# A minibinder interface on a COQ10 START domain-containing protein

The target is the coenzyme Q-binding protein COQ10 START domain-containing protein from Pleosporomycetidae, and the sequence used may cover only one domain of it. The site consists of a helical stretch rich in tryptophan, proline and lysine, together with nearby loop and strand residues.

Target sequence: MSPVFTAAYECRIHASAAVVWNLLIDISTWPDWNPFVPSADILDSADASSTQTSNEKKIKLGQRLRFHSVMGTQQHTTVERVTVLETPSSPPSPPDHSGTPDLSSPHVYRVGWDLESYPSYLMRTTRDNVVEVGESGAESIYKTKEDFFGPLAWPTKWVAGKKVQMGLEEWAEGLKKAAESGSKIA

Starting minibinder, 94 residues: EEWTFEWVGNKLVATSPSGVTLSYTPEELYTLASEEKEKEIGQPNPEQGKKLREARKKLRKAKTKEEKREALTDVARVGLEIGFKFQAEEEAKQ

All structures and binding effects described here are predictions, and none is an experimental result. Each trial mutates the working design, meaning the best binder so far, and is compared with it.

## The binder's third strand and fourth helix

Trial 1 puts arginine in place of Val20 and alanine in place of Gly83, and the predicted effect is strongly negative. In the working design, binder Val20 on the third strand rests against target Tyr118, Pro119 and Leu122, while binder Gly83 on the fourth helix grazes target Pro151, Trp154, Pro155 and Trp158. The variant cannot be placed reliably on the target. A long, charged side chain may suit the hydrophobic loop patch poorly, and an added methyl group may crowd the target helix, but the two effects are not separated.

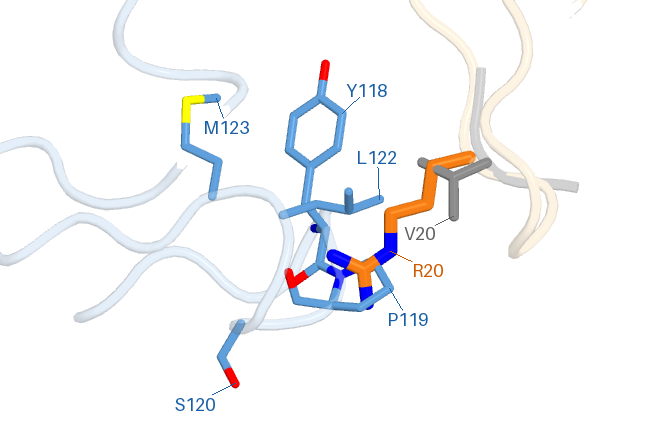
Arginine in place of binder Val20, overlaid on the earlier design's pose near target Tyr118, Pro119 and Leu122, with the old side chain gray, the new one orange and target residues blue. The close-ups each come from a single predicted structure, whose polar contacts are dashed; the description keeps to bonds found in a majority of the models.

In trial 2, tryptophan in place of Phe86 underperforms in silico by a wide margin. The binder's phenylalanine, on the fourth helix, lies against target Trp154 and Trp158. Its replacement keeps Trp154 and reaches target Val4 but loses Trp158, which suggests that the larger ring cannot settle against both tryptophans.

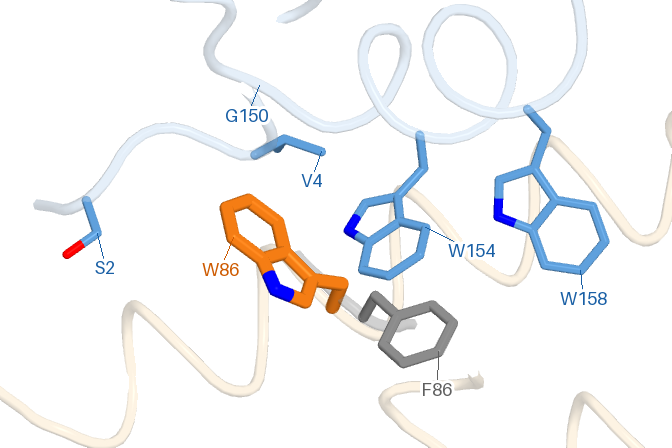
Tryptophan in place of binder Phe86, with target Val4, Trp154 and Trp158.

Trial 3 tests valine in place of Phe84, with a large negative predicted effect. Binder Phe84 spans target Leu122 in the loop and Pro151 and Leu152 in the helix. With valine, no dependable bound arrangement emerges. A short, branched side chain probably cannot bridge these surfaces, and it is also less favorable within a helix.

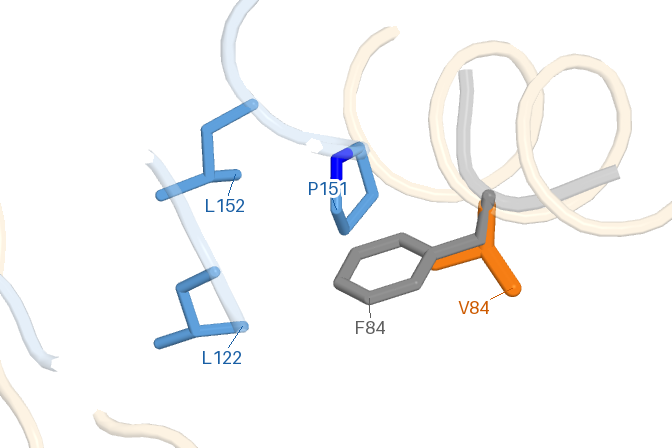
Valine in place of binder Phe84, with target Leu122, Pro151 and Leu152.

Threonine in place of Leu80 and serine in place of Gln87 make up trial 4, which greatly underperforms in silico. Binder Leu80 only brushes target Leu152 and Pro155, whereas binder Gln87 sits against target Gly150 and Pro151 and hydrogen-bonds to Trp154. The variant's placement is too uncertain to assign contacts. Serine may be too short to keep that bond, although threonine could also unsettle the fourth helix.

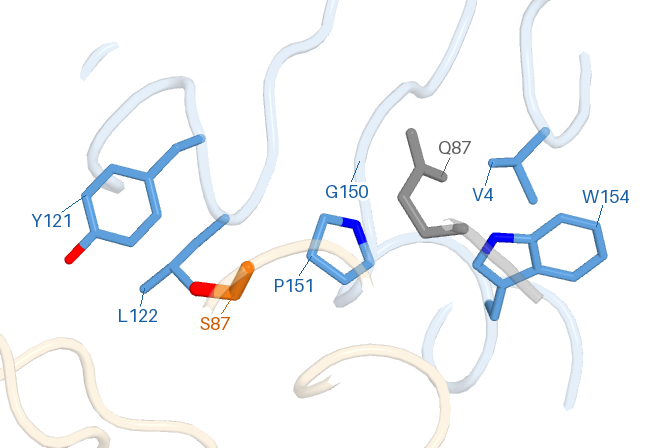
Serine in place of binder Gln87, overlaid on the earlier pose beside target Gly150, Pro151 and Trp154.

## The binder's helices and the loop facing target Tyr121

Trial 5 places tyrosine in place of Ile41 on the binder's second helix, and the predicted effect is negative. Isoleucine contacts target Trp158. Tyrosine keeps this contact, leans on target Lys157 and hydrogen-bonds to its backbone. Elsewhere, binder Leu22 gains target Tyr118 while binder Phe84 loses target Leu152. The ring may shift how the binder sits, so added local contacts need not make a better design.

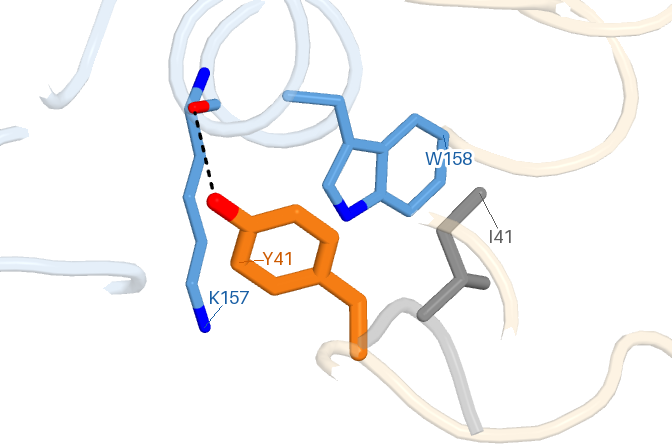
Tyrosine in place of binder Ile41, with target Lys157 and Trp158.

With serine in place of Pro17, trial 6 outperforms the working design in silico, and the mutation is carried forward. Neither residue at this binder loop position makes lasting contact with the target. However, binder Glu1 now lies against target Tyr121 and forms a hydrogen bond with it. Any benefit is probably indirect, perhaps because removing proline lets the loop and its neighbors adjust.

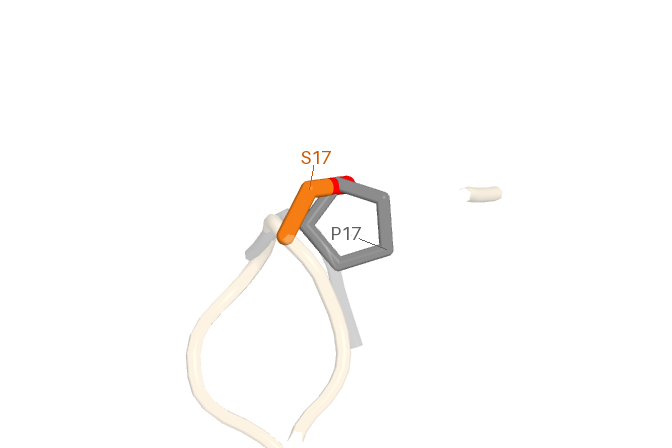
Serine in place of binder Pro17, with no target residue near enough to draw.

Trial 7 combines leucine in place of Ile82 with proline in place of Phe84, and the predicted effect is sharply negative. Binder Ile82 normally meets target Trp158, and Phe84 covers target Leu122, Pro151 and Leu152. No trustworthy complex is obtained for the variant. Proline removes the aromatic ring and tends to break helices, making it the likelier cause in light of trial 3, though leucine is not tested alone.

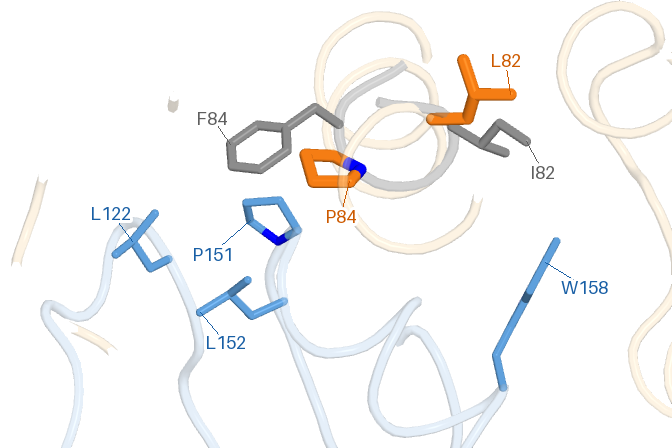
Proline in place of binder Phe84 and leucine in place of Ile82, with target Leu122, Pro151, Leu152 and Trp158.

In trial 8, valine in place of Ser18 together with histidine in place of Ile41 underperforms in silico. Valine lacks the hydroxyl group of binder Ser18, and the hydrogen bond to target Tyr121 gives way to a glancing contact. Histidine lies against target Lys157 and Trp158. Binder Leu22 and Leu32 gain target Tyr118 and Pro155, respectively, but binder Trp3 and Phe84 both lose target Leu152, and Glu1 no longer rests on Tyr121. Either mutation could be responsible, although the rearrangement partly resembles that seen with tyrosine at position 41.

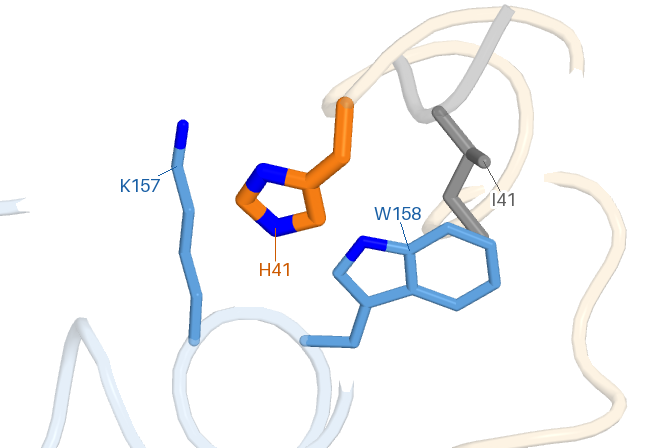
Histidine in place of binder Ile41, with target Lys157 and Trp158.

Trial 9 introduces proline in place of Lys37 and leucine in place of Phe86. The predicted effect is positive, and both join Ser17 in the working design. On the second helix, binder Pro37 stays against target Trp158 but gives up lysine's hydrogen bond to that residue's backbone. Binder Leu86 retains both target Trp154 and Trp158, unlike the tryptophan tried earlier.

Nearby, binder Glu36 gains a salt bridge with target Lys162, and binder Glu40 gains one with target Lys157 plus a hydrogen bond to Trp158. Binder Glu1 loses its interactions with target Tyr121, and Phe84 loses target Leu152. Better charge pairing plausibly outweighs these losses, but neither mutation can be credited individually.

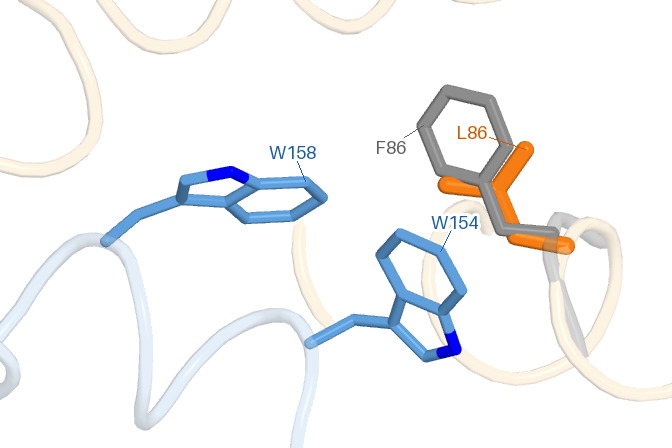
Leucine in place of binder Phe86, with target Trp154 and Trp158.

For trial 10, glutamate in place of Ser18 has an essentially neutral predicted effect and is not retained. Both binder residues hydrogen-bond to target Tyr121. This loop position seems to tolerate a change in length and charge when that bond survives.

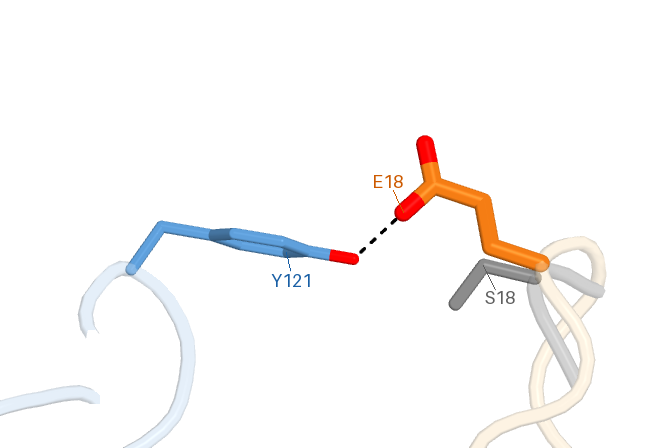
Glutamate in place of binder Ser18, with target Tyr121.

## Contacts along the target helix from Leu152 to Val159

Trial 11 pairs tyrosine in place of Leu22 with methionine in place of Gln87 and underperforms heavily in silico. Binder Leu22, on the third strand, contacts target Leu152, and Gln87 contacts target Gly150, Pro151 and Trp154. The variant has no reliably modelled position on the target. Tyrosine may be too bulky, and methionine cannot reproduce glutamine's hydrogen bonding. As in trial 4, the loss of Gln87 is a suspect that cannot be isolated.

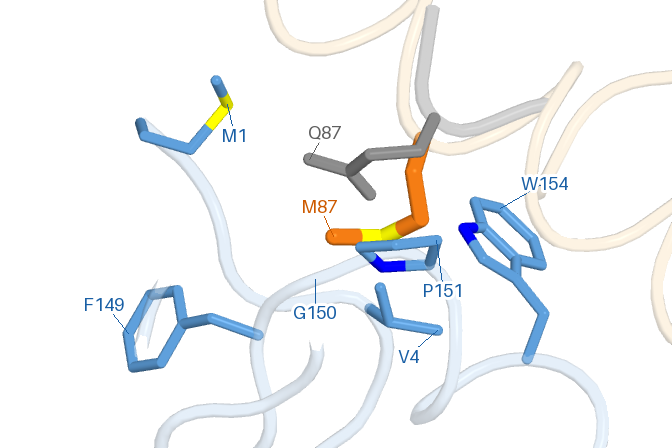
Methionine in place of binder Gln87, overlaid on the earlier pose near target Gly150, Pro151 and Trp154.

In trial 12, phenylalanine in place of Tyr24 has a negative predicted effect. Binder Tyr24 only skims target Pro155 and Val159, and phenylalanine makes no persistent contact. Binder Trp3 moves from target Leu152 to Leu122, binder Val20 loses target Tyr118, and binder Gln94 gains target Met1. The hydroxyl group may help position the third strand, but its role is not evident from the direct contacts.

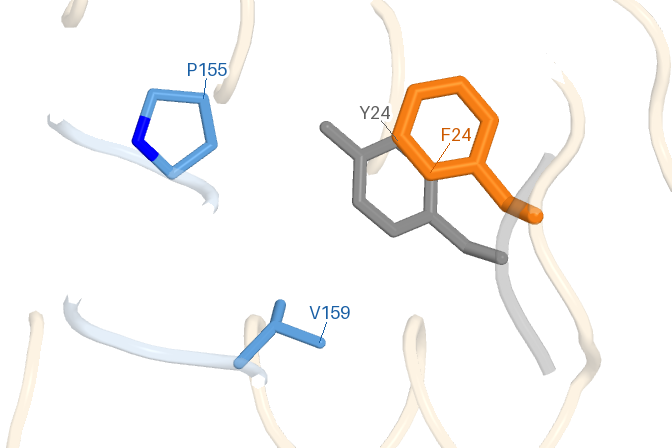
Phenylalanine in place of binder Tyr24, with target Pro155 and Val159.

Trial 13, with methionine in place of both Glu1 and Leu32, performs about level with the working design in silico, and neither mutation is kept. The binder's first residue goes from grazing target Tyr121 to resting on Tyr121 and Leu122. On the first helix, binder Met32 keeps target Val159 but loses Trp158. A gain and a loss may cancel, or both may matter little.

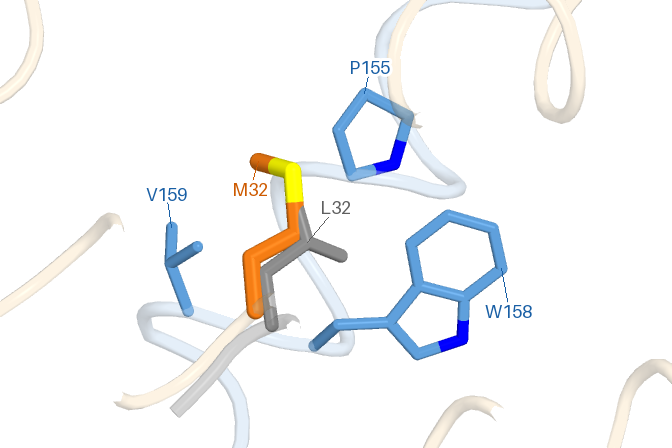
Methionine in place of binder Leu32, with target Pro155, Trp158 and Val159.

Isoleucine in place of Leu22, in trial 14, leaves the prediction roughly unchanged, so leucine stays. Both binder side chains contact target Leu152, consistent with a position that accepts either branching pattern in a hydrophobic residue of this size.

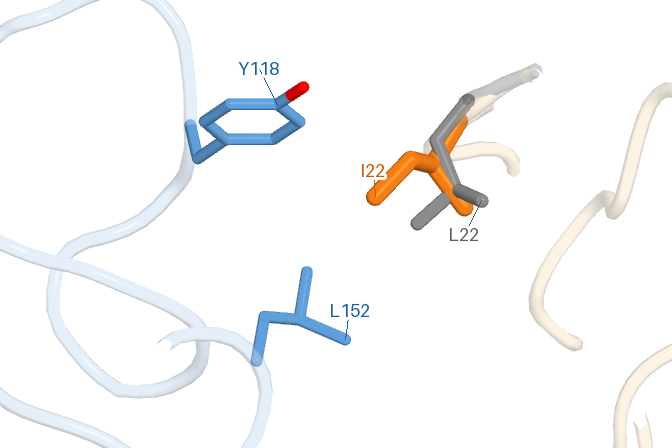
Isoleucine in place of binder Leu22, with target Tyr118 and Leu152.

Trial 15 puts phenylalanine in place of Ile41 and underperforms in silico. Contact with target Trp158 persists, and binder Glu1 regains its hydrogen bond to target Tyr121, so the contacts do not explain the decline. Taken with the tyrosine and histidine variants, the result suggests that a compact aliphatic side chain fits here better than a flat ring.

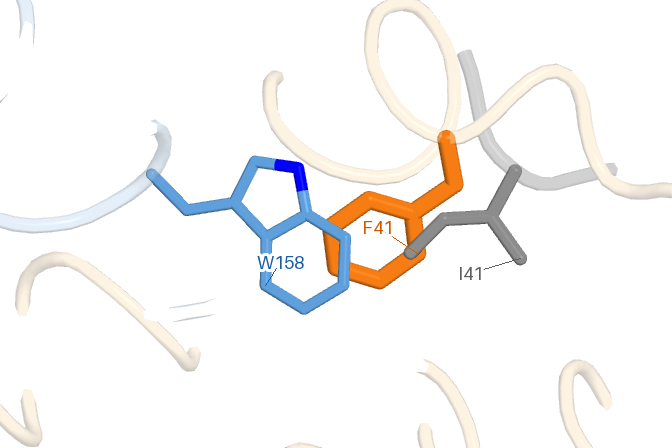
Phenylalanine in place of binder Ile41, with target Trp158.

## The interface as a whole

The best design comes from trial 9 and carries serine in place of Pro17, proline in place of Lys37 and leucine in place of Phe86. It far outperforms the starting design in silico, and its interface is predicted with confidence.

Final sequence: EEWTFEWVGNKLVATSSSGVTLSYTPEELYTLASEEPEKEIGQPNPEQGKKLREARKKLRKAKTKEEKREALTDVARVGLEIGFKLQAEEEAKQ

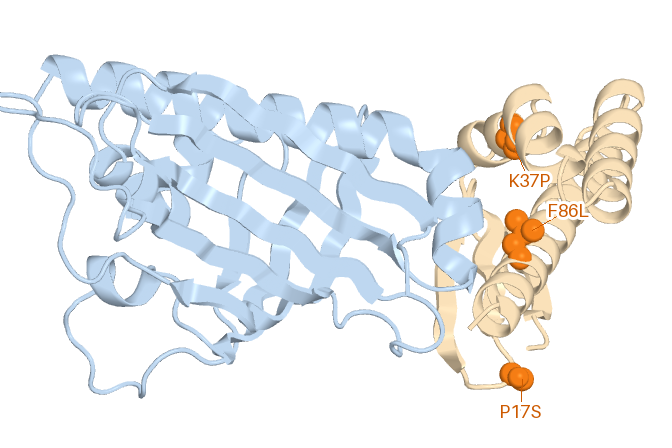
The whole final complex, with the target pale blue, the binder pale orange and side chains that differ from the start shown as orange spheres.

The predictions favor closely fitted hydrophobic coverage of two adjoining target surfaces. Around target Trp154, Trp158 and Val159, this comes from nonaromatic side chains: binder Leu32, Pro37, Ile41, Ile82 and Leu86. Across target Tyr118, Pro119, Leu122, Pro151 and Leu152, it comes from binder Trp3, Val20, leucine or isoleucine at 22, and the large ring of Phe84.

Around these surfaces, the favored design sets binder Glu36 and Glu40 against target Lys162 and Lys157, a hydrogen-bonding residue at 18 against target Tyr121, and Gln87 against target Trp154. Binder Ser17 and Tyr24 are also preferred despite making little or no direct contact.

The predictions argue against aromatic rings at binder position 41, tryptophan at 86, shrinking Phe84 to valine and removing the hydroxyl group of Tyr24. Arginine at 20, proline at 84 and replacement of Gln87 also look unfavorable, although that evidence comes only from paired mutations.